The binder covered a surface near the N-terminus of a thioesterase domain-containing protein from Helcococcus kunzii, made up of a long loop, the strand that follows it and part of a helix. All structures and binding outcomes described here came from computational prediction, and none was measured.

Target sequence: MENKNLKLLTVFDNYEIIKLEKDTAIVKTIVEKSNLNLYENAHGGYLFALCDSVSGYVFIGNGTDVVTLSSSINYIKGAKLGDELTITAKILHNGRNTKVVDTQITNQDDRLIVKSTFTMYPIKK

Starting binder, a 69-residue minibinder: SREMARRYRRILREMGNPGAEELLFQNFLPQLQRARARGEELEGLDVEALLSMSEPELRAAFRRRFVEQ

The target's loop presented Leu6, Leu8, Leu9 and Tyr15, its strand ran from Glu16 to Glu21, and its helix supplied Tyr57, Ile60 and Gly61. The binder met this surface mainly through its first two helices. Every substitution was made in the binder, and each variant was built from and compared with the reference, meaning the best design up to that point.

## Variant 1: position 29

Glycine was put in place of Leu29, a second-helix residue that lay against target Leu6. The variant underperformed badly in silico, and no reliable binding pose emerged. Glycine offers no side chain to cover a leucine and also favors helices poorly, so both packing and helix stability may have suffered.

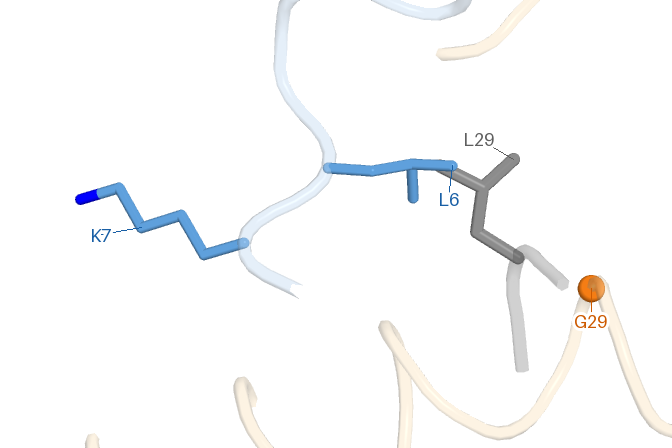
Glycine in place of Leu29 near target Leu6 and Lys7, with the old side chain in gray, the new residue in orange and the target in blue. These views use one predicted model apiece and draw its polar contacts as dashes; the description keeps to bonds found in a majority of the models.

## Variant 2: positions 24, 25 and 51

This variant had alanine in place of Leu24, leucine in place of Phe25 and alanine in place of Leu51. Only Leu24 had held a steady target contact, with Ile17. The modelled interface deteriorated sharply. Ala24 no longer reached the strand, although Leu25 now met target Leu6. All three side chains had shrunk, so poorer packing within the binder may have added to the loss at Ile17.

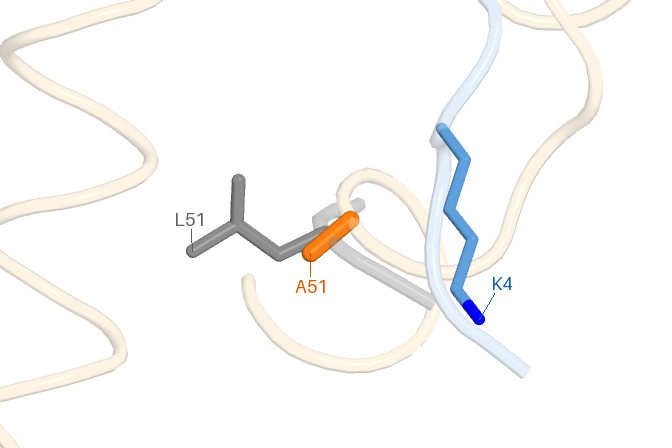
Alanine in place of Leu51, with target Lys4.

## Variant 3: position 11

Valine went in place of Ile11, which rested on target Leu20 from the first helix. In silico, the variant underperformed the reference. Val11 still touched Leu20, but with one carbon fewer it probably fitted less snugly.

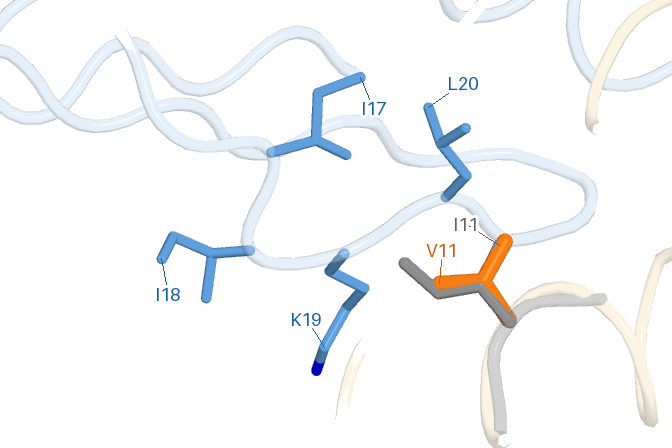
Valine in place of Ile11, beside target Ile17 to Leu20.

## Variant 4: positions 7, 11 and 34

Histidine was introduced in place of Arg7, lysine in place of Ile11 and serine in place of Arg34. Arg7 had paired with target Glu16, hydrogen-bonded to the Ile17 backbone and leaned on Ile18. Ile11 had covered target Leu20, while Arg34 had met target Asn14 and Glu32. The modelled interface deteriorated severely, leaving no dependable pose. Removing the arginines and placing a charge beside Leu20 were both plausible causes, and their effects could not be separated.

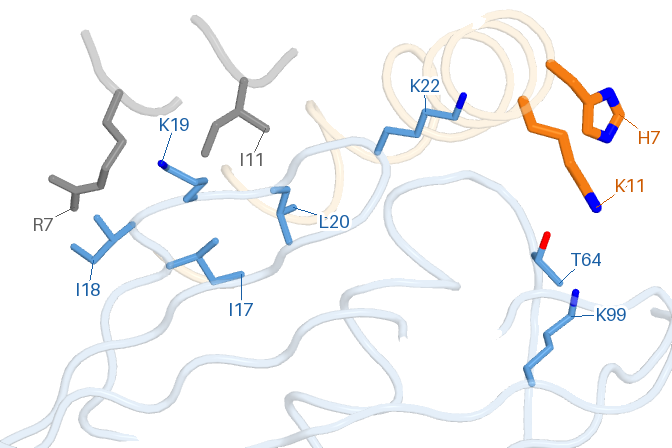
Lysine in place of Ile11 and histidine in place of Arg7, overlaid on the earlier pose near target Ile17 to Leu20.

## Variant 5: positions 23, 51 and 52

The substitutions were asparagine in place of Leu23, methionine in place of Leu51 and alanine in place of Ser52. Leu23 had sat among target Leu20, Tyr57 and Ile60, whereas the other two lacked lasting target contacts. This variant underperformed by a wide margin in silico and could not be placed with confidence. Asn23 was the likeliest cause, since a hydrophobic patch offers an amide little to replace its hydrogen bonds with water.

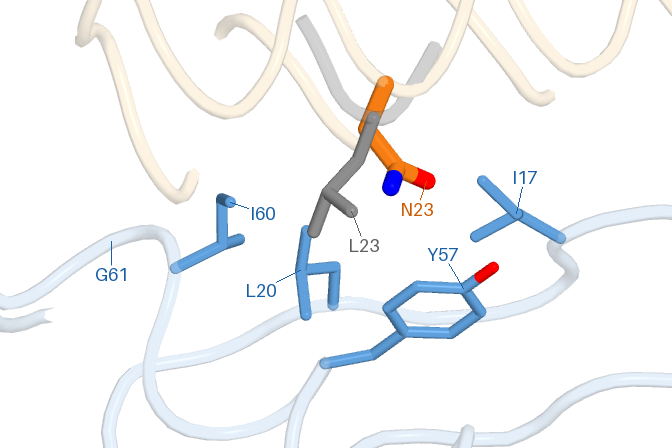
Asparagine in place of Leu23, among target Ile17, Leu20, Tyr57, Ile60 and Gly61.

## Variant 6: position 30

Valine was tried in place of Pro30, which touched target Leu8 and Asp13 from within the second helix. The modelled interface improved. Val30 kept those neighbors and added target Tyr15, while binder Gln31 gained a hydrogen bond to the Tyr15 backbone and binder Leu24 reached target Leu20. Arg7 lost its salt bridge to target Glu16. Valine probably filled the site better, and it restored the backbone NH that proline denies a helix. This variant became the reference.

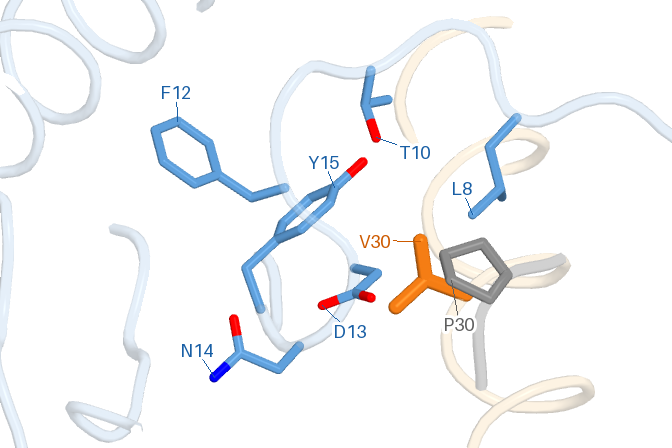
Valine in place of Pro30, facing target Leu8, Asp13 and Tyr15.

## Variant 7: position 52

Histidine was put in place of Ser52, a third-helix residue with no regular target partner. The modelled interface was essentially unchanged. His52 lay against target Met1 and hydrogen-bonded to the Glu2 backbone, but contacts with a potentially mobile chain end may be worth little. Serine was retained.

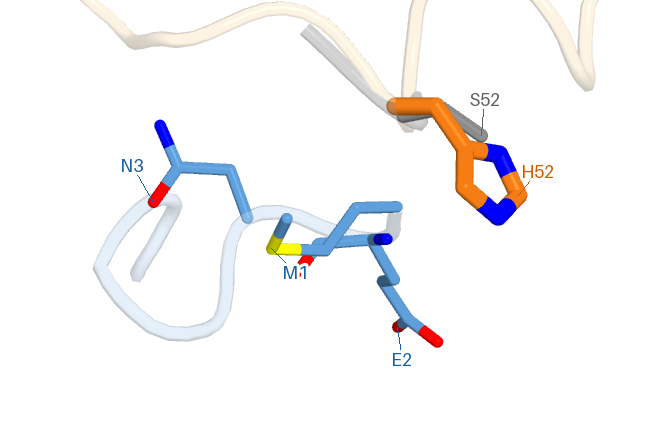
Histidine in place of Ser52, near target Met1, Glu2 and Asn3.

## Variant 8: position 58

In the fourth helix, isoleucine went in place of Leu58, which contacted target Leu6. The variant matched the reference in silico and was not adopted. Ile58 made the same contact, suggesting that either hydrophobic shape sufficed.

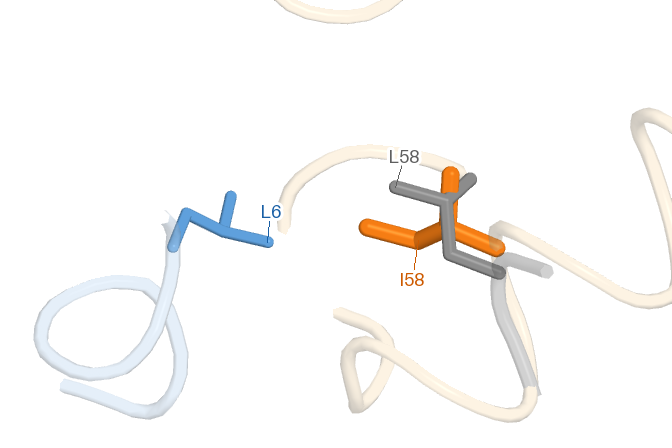
Isoleucine in place of Leu58, beside target Leu6.

## Variant 9: positions 7, 26 and 36

This variant carried phenylalanine in place of Arg7, leucine in place of Gln26 and tyrosine in place of Arg36. Arg7 had hydrogen-bonded to the backbone of target Ile17 and touched Ile18. Gln26 had both packed against target Leu9 and bonded to its backbone, and Arg36 had no consistent partner. A steep deterioration of the modelled interface followed, with no trustworthy pose. Neither phenylalanine nor leucine can hydrogen-bond through its side chain, which may explain the result, though no single substitution could be blamed.

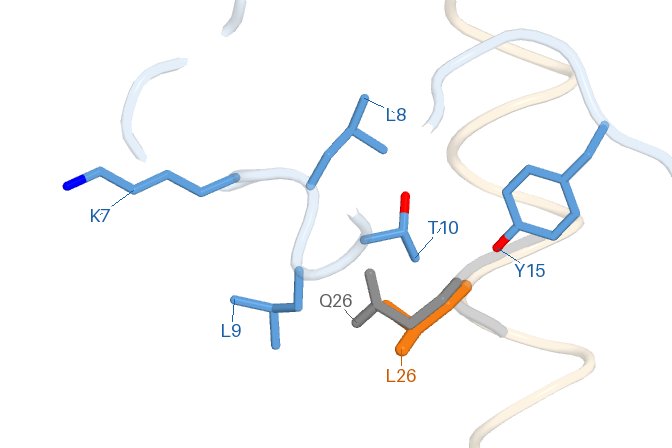
Leucine in place of Gln26, overlaid on the earlier pose near target Lys7 to Thr10 and Tyr15.

## Variant 10: positions 31, 33 and 52

Leucine was introduced in place of Gln31, arginine in place of Gln33 and leucine in place of Ser52. Gln31 had bonded to the backbone of target Tyr15, Gln33 had only grazed target Leu6 and Leu8, and Ser52 had stood clear. The variant outperformed the reference in silico.

Arg33 formed a salt bridge with target Glu2, and Leu52 settled against target Met1 and Glu2, while Leu31 merely brushed Tyr15 and Glu16. Binder Arg34 switched its salt bridge from target Glu32 to Glu16, and Arg7 lost its backbone hydrogen bond. Combined charge pairing and packing at the target's N-terminus may have helped, but the credit belonged to the set. All three substitutions passed into the new reference.

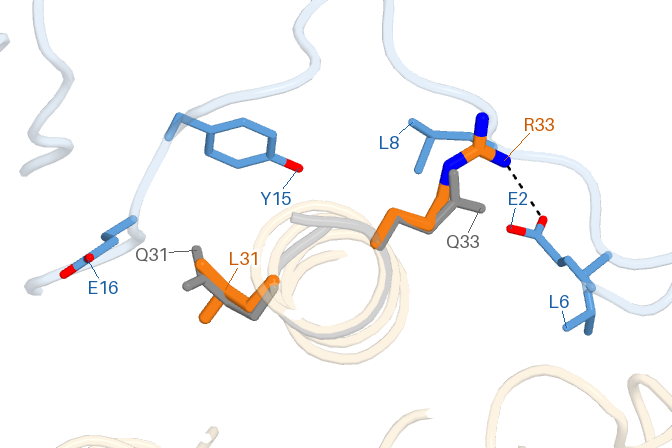
Arginine in place of Gln33 and leucine in place of Gln31, with target Glu2, Leu6, Leu8, Tyr15 and Glu16.

## Variant 11: positions 7, 30 and 50

Here lysine stood in place of Arg7, phenylalanine in place of Val30 and alanine in place of Leu50. Arg7 had rested on target Ile18, Val30 had met Leu8, Asp13 and Tyr15, and Leu50 had skimmed Leu6. The modelled interface deteriorated greatly. Lys7 gained polar contacts with target Glu16 and Ile17, but Phe30 traded Tyr15 for Asn14, and binder Arg34 and Arg38 lost their salt bridges. The ring may have been too bulky, or Ala50 may have loosened the binder's fold.

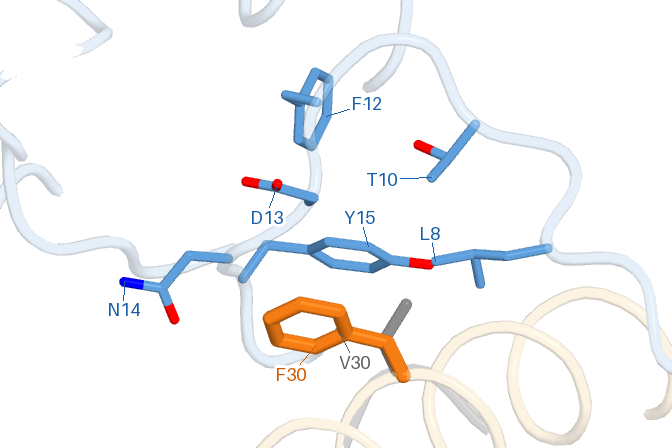
Phenylalanine in place of Val30, facing target Leu8, Asp13, Asn14 and Tyr15.

## Variant 12: position 20

Asparagine was placed in the second helix in place of Ala20, which lay close against target Gly61. The variant underperformed in silico. Asn20 touched target Leu20 as well as Gly61, while binder Met15 lost target Asn62. A glycine lets a partner approach closely, and the larger, polar side chain probably disturbed that fit.

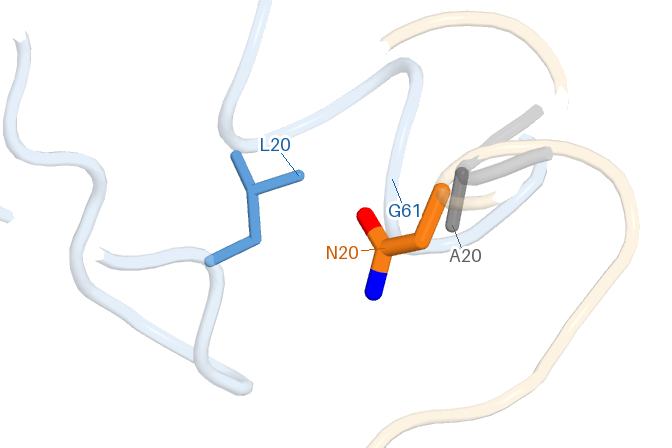
Asparagine in place of Ala20, with target Leu20 and Gly61.

## Variant 13: position 11

Phenylalanine was tried in place of Ile11, which now touched target Lys19 and Leu20. The modelled interface deteriorated. Phe11 additionally reached target Ile18, yet the distant Arg34 and Arg38 lost their salt bridges, perhaps because the ring altered the binder's seating. Since valine had also underperformed here, the site appeared to prefer isoleucine's size and shape.

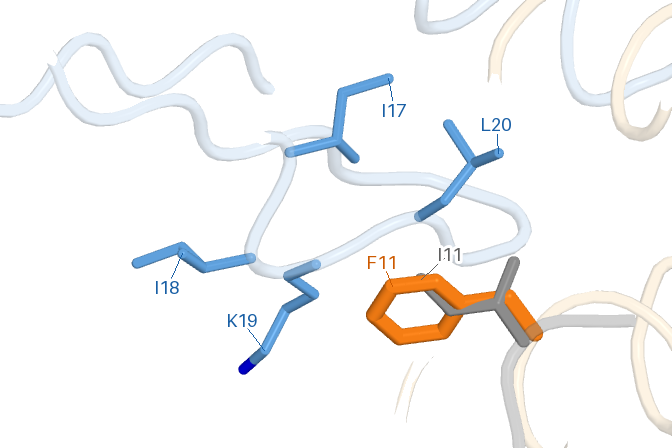
Phenylalanine in place of Ile11, beside target Ile17 to Leu20.

## Variant 14: positions 7, 38 and 52

The variant combined leucine in place of Arg7, asparagine in place of Arg38 and lysine in place of Leu52. The original residues had respectively touched target Ile18, paired with Glu32 and covered Met1 and Glu2. It underperformed the reference in silico. Leu7 preserved the Ile18 contact, but Asn38 found no stable partner and Lys52 held only Met1. The lost charge pair and reduced N-terminal packing could each have contributed.

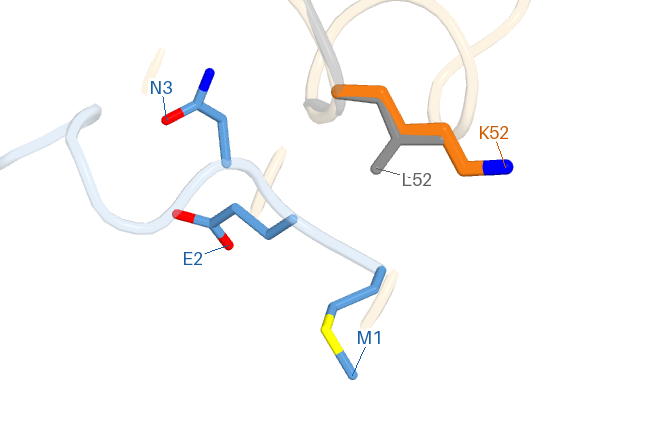
Lysine in place of Leu52, near target Met1, Glu2 and Asn3.

## Variant 15: position 26

Proline went in place of Gln26, the residue that lay against target Leu9 and bonded to its backbone. The result was a deterioration of the modelled interface. Pro26 lost Leu9 and only skirted target Thr10 and Tyr15. The missing hydrogen bond was a likely cause, although proline may also have distorted the helix.

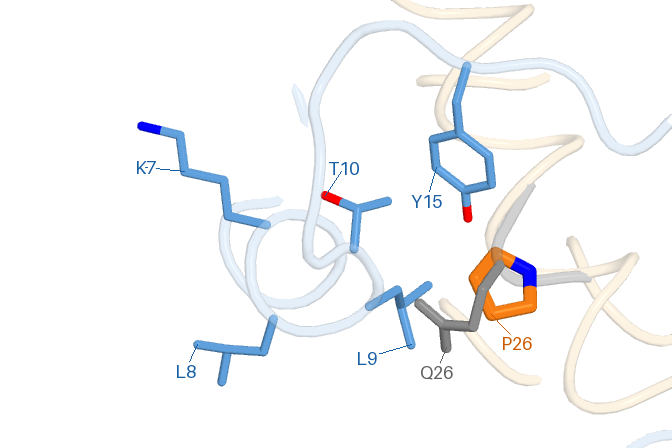
Proline in place of Gln26, near target Lys7 to Thr10 and Tyr15.

## Variant 16: positions 11, 26 and 30

Phenylalanine in place of Ile11 was joined by methionine in place of Gln26 and lysine in place of Val30. Ile11 had contacted target Lys19 and Leu20, Gln26 had held Leu9, and Val30 had met Leu8, Asp13 and Tyr15. In silico, the variant underperformed heavily. Phe11 again extended to target Ile18, Met26 moved to Leu8 without the backbone bond, and Lys30 lay against Thr10 and Tyr15. Phe11 alone had cost less, suggesting that one or both of the other substitutions added to the damage.

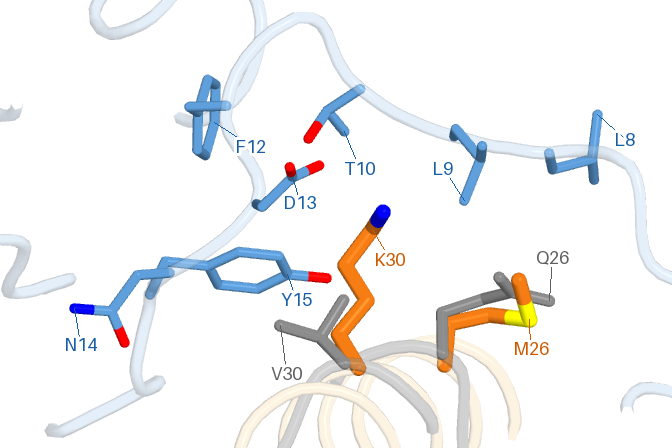
Lysine in place of Val30 and methionine in place of Gln26, with target Leu8, Leu9, Thr10, Asp13 and Tyr15.

## Variant 17: positions 29, 48 and 55

Aspartate was introduced in place of Leu29, glutamine in place of Glu48 and methionine in place of Glu55. Leu29 had been packing against target Leu8, while Glu48 had faintly touched Met1, and Glu55 Asn5 and Leu6. The modelled interface deteriorated drastically. The binder shifted, none of the new residues kept a steady target contact, and binder Leu23 slipped off target Leu20. Asp29 was the main suspect because, like the earlier glycine, it removed hydrophobic cover from the loop's leucines.

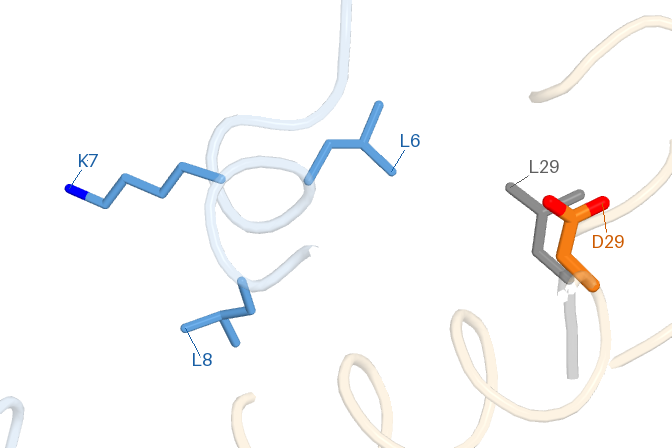
Aspartate in place of Leu29, near target Leu6, Lys7 and Leu8.

## Variant 18: position 33

Lysine was put in place of Arg33, the salt-bridge partner of target Glu2. The modelled interface neither improved nor deteriorated appreciably. Lys33 kept the bridge, bonded to the backbone of target Leu6 and touched Leu8. Either long, positive side chain seemed adequate, and arginine stayed.

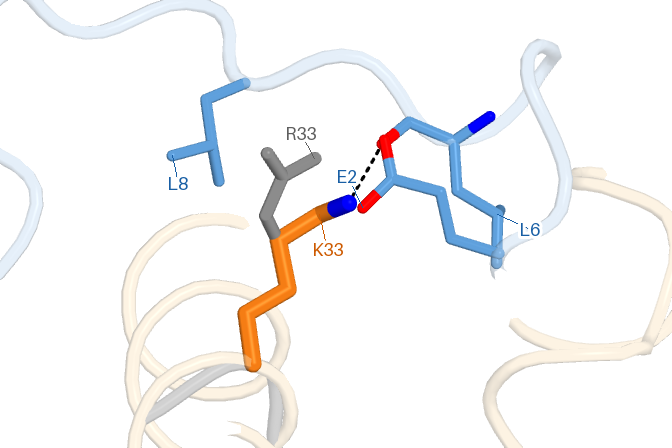
Lysine in place of Arg33, with target Glu2, Leu6 and Leu8.

## Variant 19: position 52

Isoleucine was tried in place of Leu52, which lay over target Met1 and Glu2. The variant performed on a par with the reference in silico and was not carried forward. Ile52 made only glancing contact with target Met1 and Asn3, so close packing at this position appeared dispensable.

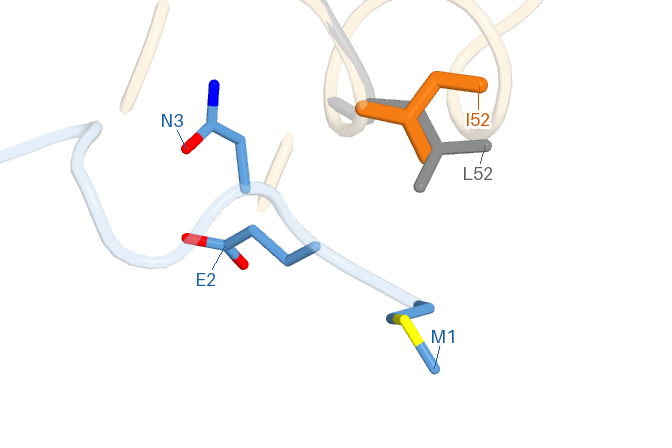
Isoleucine in place of Leu52, near target Met1, Glu2 and Asn3.

## The resulting design

Variant 10 was the best design overall, carrying Val30, Leu31, Arg33 and Leu52. It far outperformed the starting binder in silico, and its interface was predicted with confidence.

Final sequence: SREMARRYRRILREMGNPGAEELLFQNFLVLLRRARARGEELEGLDVEALLLMSEPELRAAFRRRFVEQ

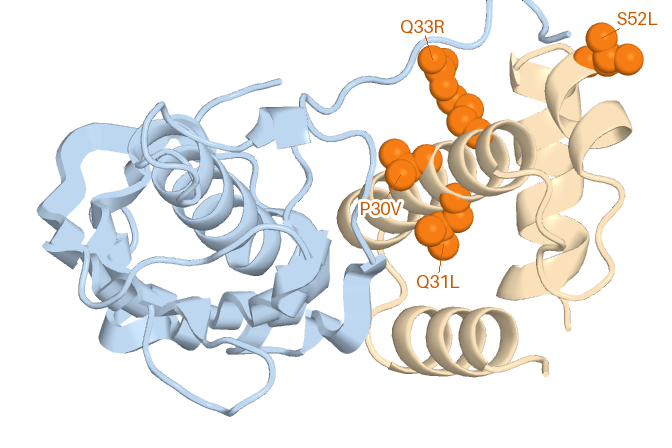
The final complex, with the target in pale blue, the binder in pale orange and the side chains that differ from the start as orange spheres.

## What the target asks of a binder

The predictions favored well-fitted hydrophobic side chains along the binder's first two helices. Single substitutions supported isoleucine at position 11 against target Leu20, a small alanine at 20 against Gly61, leucine at 29 beside Leu6 and Leu8, and valine at 30 against Leu8 and Tyr15. Leucines at 23 and 24, covering target Ile17, Leu20, Tyr57 and Ile60, also seemed important, though they were changed only in combinations.

Polar groups were favored where they had partners. Binder Gln26 bonded to the backbone of target Leu9, and the untested Asn27 to that of Tyr15 and Ile17. Positive residues at 33, 34 and 38 complemented target Glu2, Glu16 and Glu32. Positions 52 and 58 tolerated some variation.

The predictions argued against proline at 26 or 30, glycine at 29, and either valine or phenylalanine at 11. Less directly, they discouraged polar or charged groups at 23 and 29 and large side chains at 30. Extra contacts alone did not ensure better predicted binding, which seemed to depend more on each side chain suiting the space and chemistry it faced.